Biochemist: The target is a putative helix-turn-helix regulatory protein from Gammaproteobacteria. Both chains are numbered sequentially from their first residue.
Target sequence: MSLNSQDWHRADIRVALEKRGTNLRTLSVKAGLAADTLRNALIRPWPKGEKIIAQAIGVEPAVIWPSRYSKQ
Starting nanobody: QVQLQESGGGLVQAGGSLRLSCAASGRTSSIFIMGWFRQAPGKEREFVATILWSRGSAYYTDSVKGRFTISRDNAKNTVYLQMNSLKPDDTAVYYCAAVIFYKDSSGRTEAEQYWGQGTQVTVSS
Every structure and every verdict on binding here is computed; none has been measured. First step: A111P, in CDR3. A111 packs on the target's R20. Does the mutation improve binding, or is it a liability?

Structural biologist: The prediction is that it improves binding, by a clear margin, so A111P becomes the reference. P111 still packs on R20 and now also reaches I57 and G58. Proline offers more nonpolar surface than alanine, which probably helps here. Nearby, the binder's E110 gains a salt bridge with R20, and K65 packs on Q6.

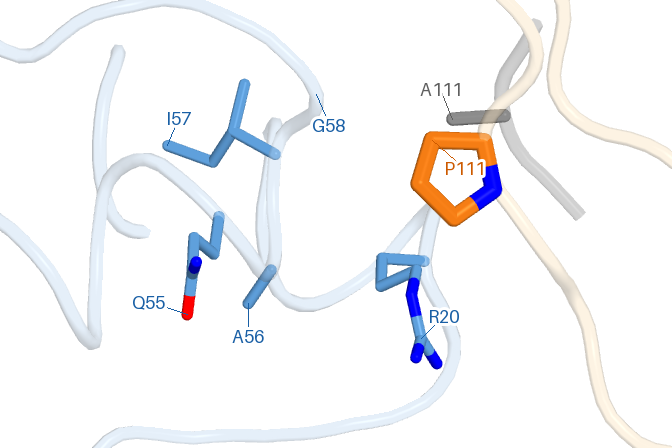
Close-up of A111P with target residues R20, Q55, A56, I57 and G58; the old side chain is gray, the new one orange and the target's residues blue. Here and below, any dashes link polar atoms that lie close in one sampled model; only those that persist from model to model count as bonds in the text.

Biochemist: Next, I33A/L52P. I33, in CDR1, packs on the target's W8; L52, in CDR2, packs on W8 and D12. How does this variant bind compared with the reference?

Structural biologist: Much more weakly, according to the model, so the reference stays. Neither new residue is placed with confidence, so there are no new contacts to read. Alanine leaves less nonpolar surface to set against W8, which may contribute, but the two mutations can't be separated here.

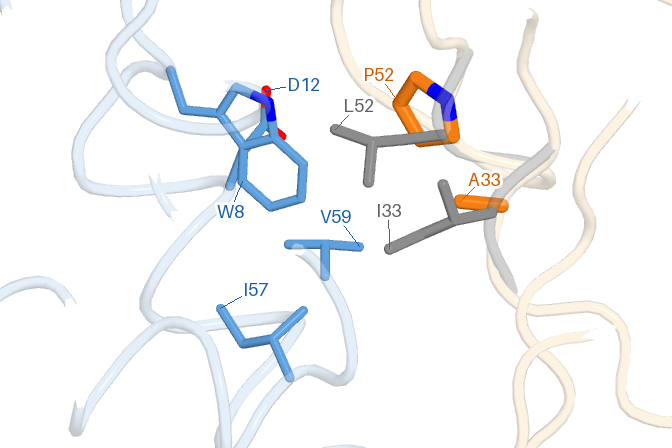
Close-up of I33A and L52P, laid onto the earlier design's pose, with target residues W8, D12, I57 and V59.

Biochemist: Then take position 33 alone: I33S, replacing the isoleucine that packs on W8. Is it tolerated without loss of affinity?

Structural biologist: No, a large loss of affinity is predicted, and the reference is unchanged. The model gives no reliable placement for S33. Serine is small and polar, so it is likely a poor substitute for a greasy side chain against tryptophan. This time the mutation stands alone, so the loss belongs to it.

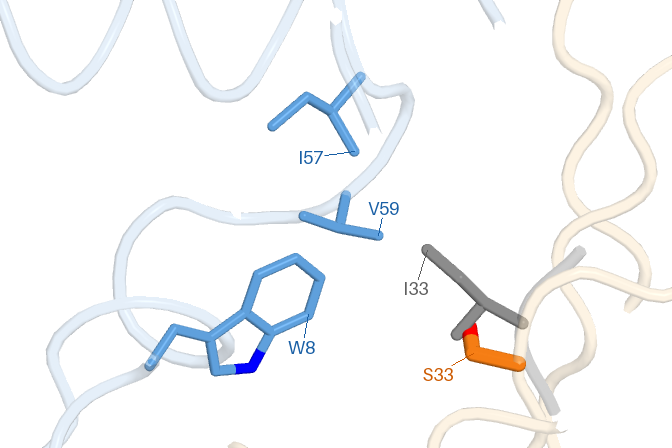
Close-up of I33S with target residues W8, I57 and V59.

Biochemist: S54D/E112K. S54, in CDR2, makes only marginal contact with the target's K19, and E112, in CDR3, has no lasting contact with the target. Keep or toss, binding-wise?

Structural biologist: Keep; the predicted improvement is large, and this pair joins A111P in the reference. D54 forms a salt bridge with K19, a natural match of opposite charges. K112 still has no steady target contact, so the contacts point to D54, though the pair was never split. Elsewhere, R55 now packs on D12, while K65 no longer packs on Q6.

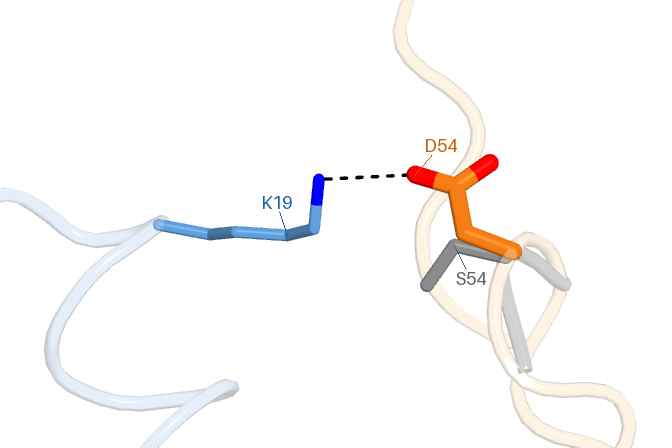
Close-up of S54D with target residue K19.

Biochemist: Y59A/E110I. Y59, in CDR2, packs on D7 and W8, and its side chain hydrogen-bonds to D12 and to the backbone of H9. E110 holds the salt bridge with R20. What does the pair do to the interaction with the target?

Structural biologist: It loosens it severely in the model, so the reference stands. Neither A59 nor I110 gets a trustworthy position. Alanine has neither the ring nor the hydroxyl of tyrosine, and isoleucine can't pair with R20's charge. Either change could be costly, and this step doesn't say which one is.

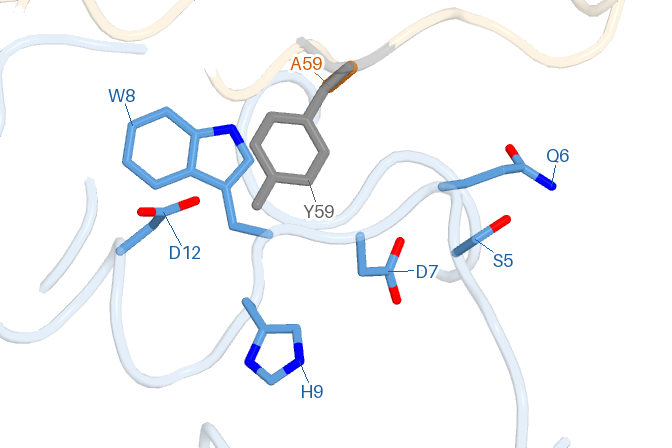
Close-up of Y59A, laid onto the earlier design's pose, with target residues S5, Q6, D7, W8, H9 and D12.

Biochemist: Say we engineer T109V/Q113R into CDR3. T109 packs on R20 and hydrogen-bonds to it through its own backbone; Q113's side chain hydrogen-bonds to the backbone of G58. Gain, loss, or no real change?

Structural biologist: Loss, and a big one by prediction, so the reference carries on. The model is unsure where both new side chains go. Arginine is larger than glutamine and charged, which may not suit the spot by G58, but the pair leaves the blame open.

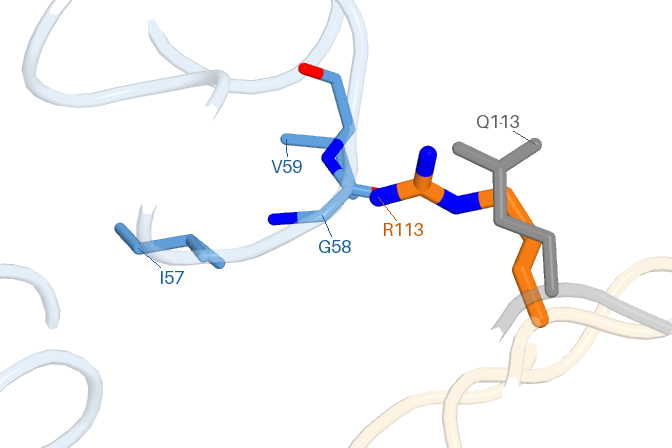
Close-up of Q113R, laid onto the earlier design's pose, with target residues I57, G58 and V59.

Biochemist: Q113R by itself, then, at the glutamine that bonds to G58's backbone. Does it improve binding, or is it a liability?

Structural biologist: It's a liability, with a large predicted loss, and the reference is kept. Yet R113 keeps the hydrogen bond to G58's backbone, packs on G58 and adds a salt bridge with the target's E60. The one contact lost is T109's packing on R20. That hardly accounts for so big a drop, so the contacts leave it unexplained.

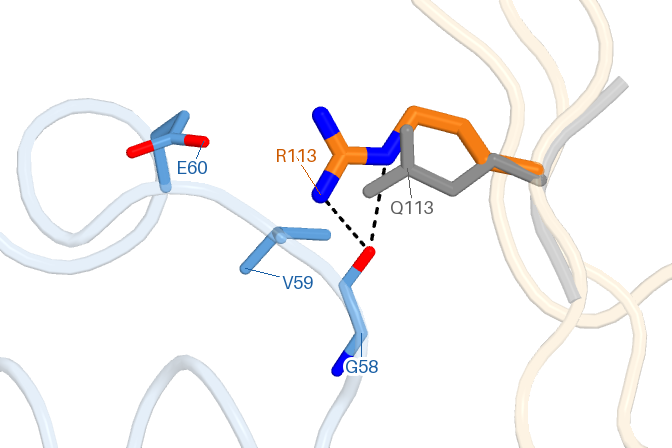
Close-up of Q113R with target residues G58, V59 and E60.

Biochemist: R108I/Q113R. R108, in CDR3, has no steady contact with the target, and Q113 has its bond to G58. How does this one bind compared with the reference?

Structural biologist: Far more weakly, the model predicts, so nothing carries forward. I108 touches the target no more than R108 did. R113 again bonds to G58's backbone and packs on V59. At the other end of the interface, D62 loses its hydrogen bond and packing with Q6, and K65 trades its hydrogen bond to S5 for packing on Q6. Q113R alone already carries a large predicted loss, so R108I can't be judged.

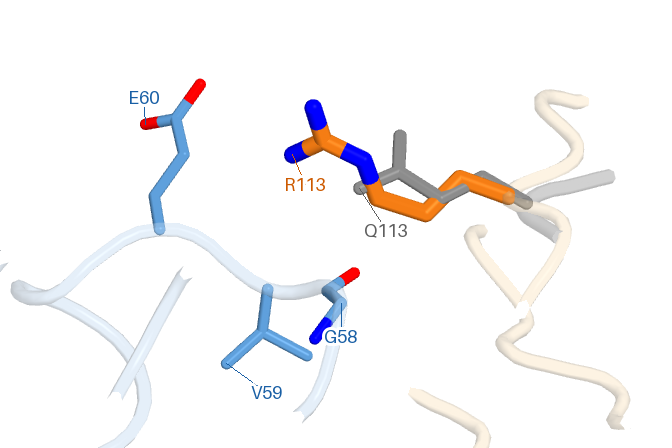
Close-up of Q113R, from the variant with R108I, with target residues G58, V59 and E60.

Biochemist: F32Y/P111F. F32, in CDR1, packs on A16 and K19; P111 packs on R20, I57 and G58. Is the pair tolerated without loss of affinity?

Structural biologist: No, affinity drops sharply in the prediction, and the reference remains. Neither aromatic newcomer is confidently positioned. Phenylalanine is much bulkier than proline and may not fit where P111 sits, but F32Y could equally be at fault.

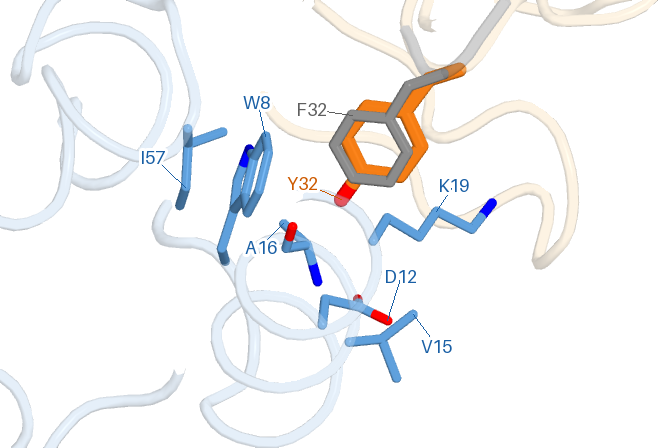
Close-up of F32Y with target residues W8, D12, V15, A16, K19 and I57.

Biochemist: Y59N, alone. The tyrosine packs on D7 and W8 and bonds to D12 and H9's backbone. Keep or toss?

Structural biologist: Toss; binding is predicted to worsen greatly, and the reference holds. N59 has no dependable placement. Asparagine can still hydrogen-bond, but it has no aromatic ring to lay against W8, which is the likely problem. With no second mutation, the loss is Y59N's own.

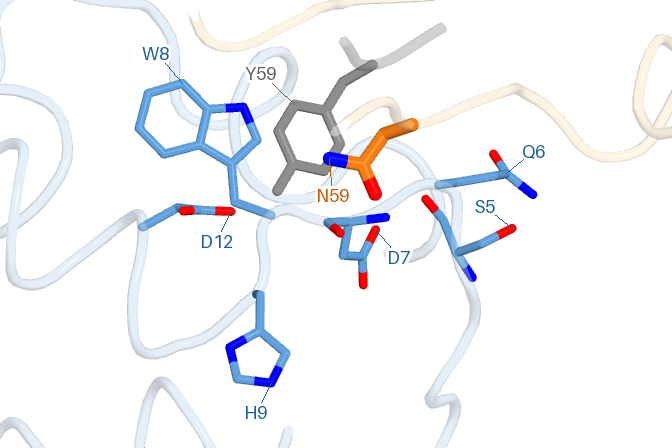
Close-up of Y59N with target residues S5, Q6, D7, W8, H9 and D12.

Biochemist: F32Y/Y59D changes the phenylalanine on A16 and K19 together with that same tyrosine. What does it do to the interaction?

Structural biologist: It loosens it badly, as modelled, so the reference is untouched. Both replacements lack a confident pose. Aspartate removes the ring and brings a negative charge near the target's D7 and D12, which would probably repel it. F32Y's share remains unknown.

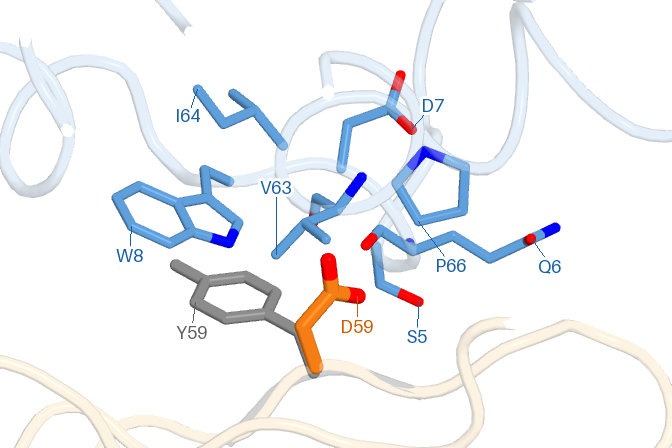
Close-up of Y59D, laid onto the earlier design's pose, with target residues S5, Q6, D7, W8, V63, I64 and P66.

Biochemist: Say we engineer in F32Y/T109E. F32 has its packing on A16 and K19, T109 its packing and backbone hydrogen bond with R20. Gain, loss, or no real change?

Structural biologist: A large loss is expected, and the reference stays put. Y32 keeps K19, leaves A16, packs on I57 and hydrogen-bonds to I57's backbone. Y59 also picks up packing on D12, and V99 on G58. E109, though, makes only fleeting contact with K19 and R20, despite its opposite charge. Losing T109's hold on R20 may matter, but the pair doesn't prove it.

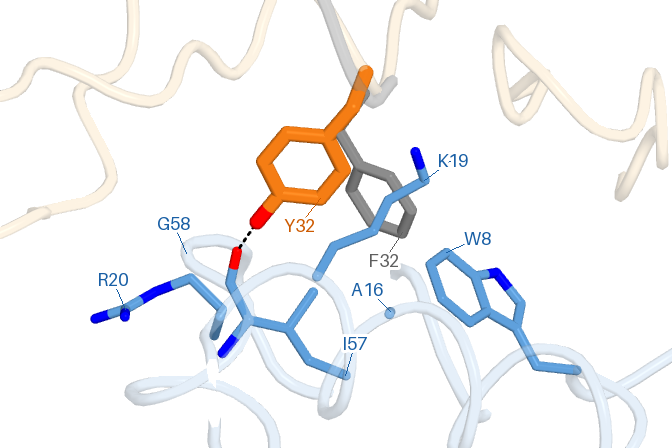
Close-up of F32Y with target residues W8, A16, K19, R20, I57 and G58.

Biochemist: F101Y/Q113R. F101, in CDR3, packs on K19 and R20, and Q113 bonds to G58's backbone. An improvement or a liability?

Structural biologist: A liability, with a steep predicted loss; the reference is unchanged. The model can't settle either residue. Q113R alone is already predicted to cost this much, so F101Y gets no verdict.

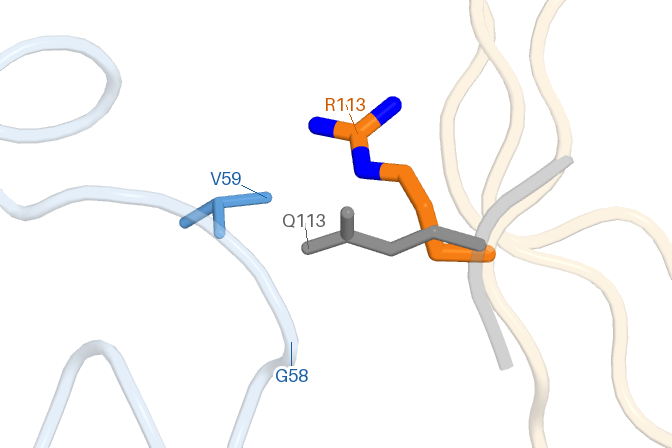
Close-up of Q113R, laid onto the earlier design's pose, with target residues G58 and V59.

Biochemist: R55Y/T109D. R55, in CDR2, packs on D12 and V15 and forms a salt bridge with D12; T109 contacts R20 as before. How does the variant bind compared with the reference?

Structural biologist: Much more weakly in the model, and the reference survives. Neither Y55 nor D109 is placed reliably. Tyrosine lacks the positive charge that pairs with D12, a plausible cost, but the two mutations arrive together.

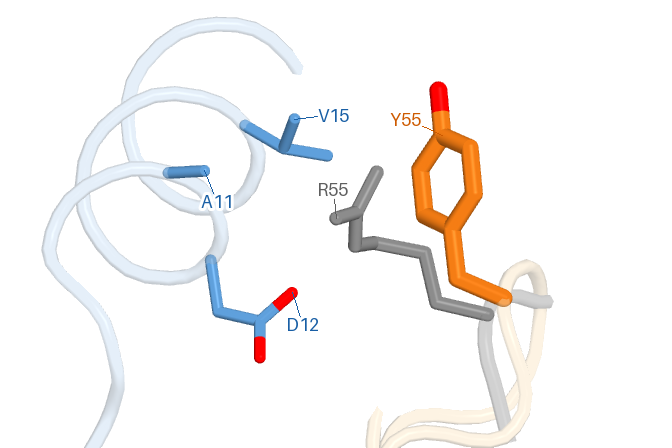
Close-up of R55Y with target residues A11, D12 and V15.

Biochemist: Y59N/T109N replaces the tyrosine on W8 and the threonine on R20. Tolerated without loss of affinity?

Structural biologist: No, a heavy loss is predicted, and the reference stays. Both asparagines lack a confident position. Y59N alone gives a similarly large predicted loss, so T109N's effect is hidden.

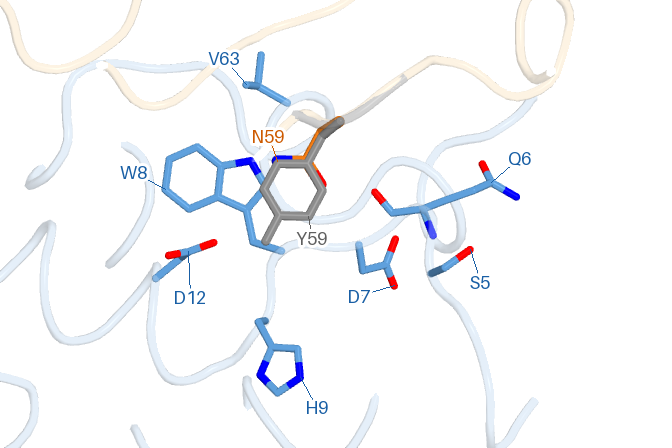
Close-up of Y59N, laid onto the earlier design's pose, with target residues S5, Q6, D7, W8, H9, D12 and V63.

Biochemist: I33L/T109V. I33 packs on W8; T109 packs on R20 and bonds to it through its backbone. Keep or toss?

Structural biologist: Keep; binding is predicted to improve clearly, and the pair enters the reference. L33 still packs on W8, and V109 retains both the packing and the backbone hydrogen bond to R20. F32 now packs on W8 too. Leucine matches isoleucine in size and greasiness, which likely explains why the contact survives, but the gain can't be divided between the two.

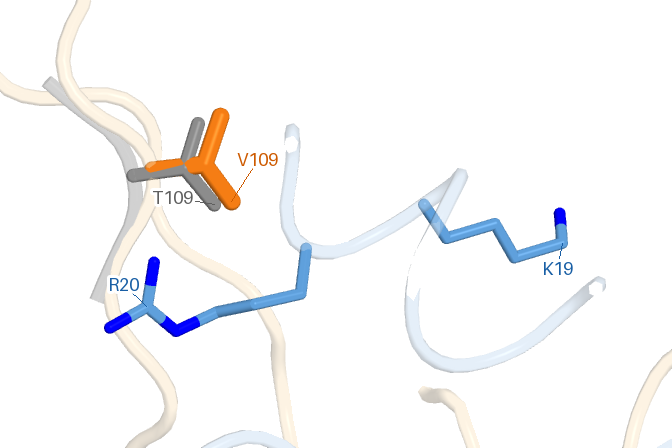
Close-up of T109V with target residues K19 and R20.

Biochemist: S57N/Y59F. S57, in CDR2, hydrogen-bonds to D12; Y59 packs on D7 and W8 and bonds to D12 and H9's backbone. What happens to the interaction?

Structural biologist: Nothing notable; the predicted interaction holds at about the same strength, so the reference isn't replaced. N57 keeps the bond to D12. F59 keeps its packing on D7 and W8 but, without a hydroxyl, loses both hydrogen bonds. R55 also stops packing on D12 and V15. The ring probably does much of Y59's work, though N57 could be masking a cost.

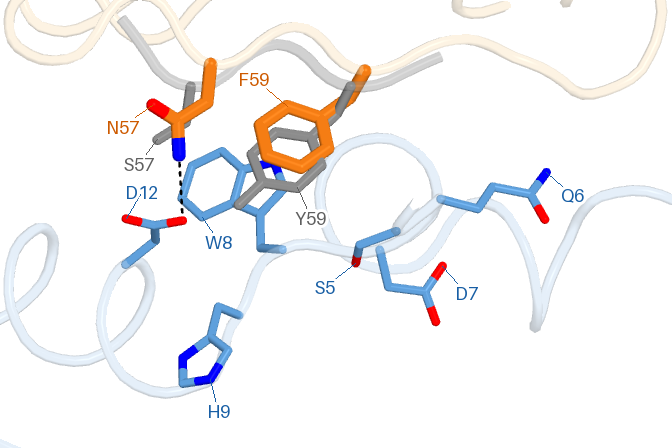
Close-up of S57N and Y59F with target residues S5, Q6, D7, W8, H9 and D12.

Biochemist: Which design comes out on top?

Structural biologist: The one carrying I33L, S54D, T109V, A111P and E112K, predicted to bind far better than the start.
Best design: QVQLQESGGGLVQAGGSLRLSCAASGRTSSIFLMGWFRQAPGKEREFVATILWDRGSAYYTDSVKGRFTISRDNAKNTVYLQMNSLKPDDTAVYYCAAVIFYKDSSGRVEPKQYWGQGTQVTVSS

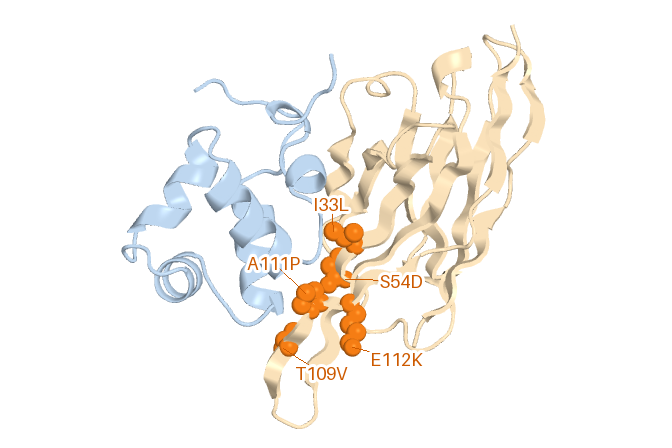
The whole complex, target pale blue and binder pale orange, with the side chains that differ from the start as orange spheres.

Biochemist: So what does this target want from a binder?

Structural biologist: The predictions favor a greasy cluster around W8. Position 33 wants a sizeable nonpolar side chain: leucine works, serine fails. Position 59 wants an aromatic ring: asparagine fails alone, while phenylalanine holds level alongside S57N. L52 also packs there, but its only test was a paired one.

They also favor matching the target's charges: D54 for K19, E110 for R20, R55 for D12. Of these, only D54 came in with a gain, and it had E112K beside it.

Around R20 and G58, keep P111, which beats alanine on its own. Valine suits 109 in the company of I33L; aspartate, glutamate and asparagine there appear only in losing pairs. Keep Q113, and avoid arginine there even though its contacts look good.

F32 and F101 pack on K19, with F101 also on R20 and F32 also on W8 and A16. Keep both, but tyrosine at either remains an open question, since it was never tried alone. F37 and F47 pack on V63, and F47 on P66 as well; neither was varied, so their importance is only inferred.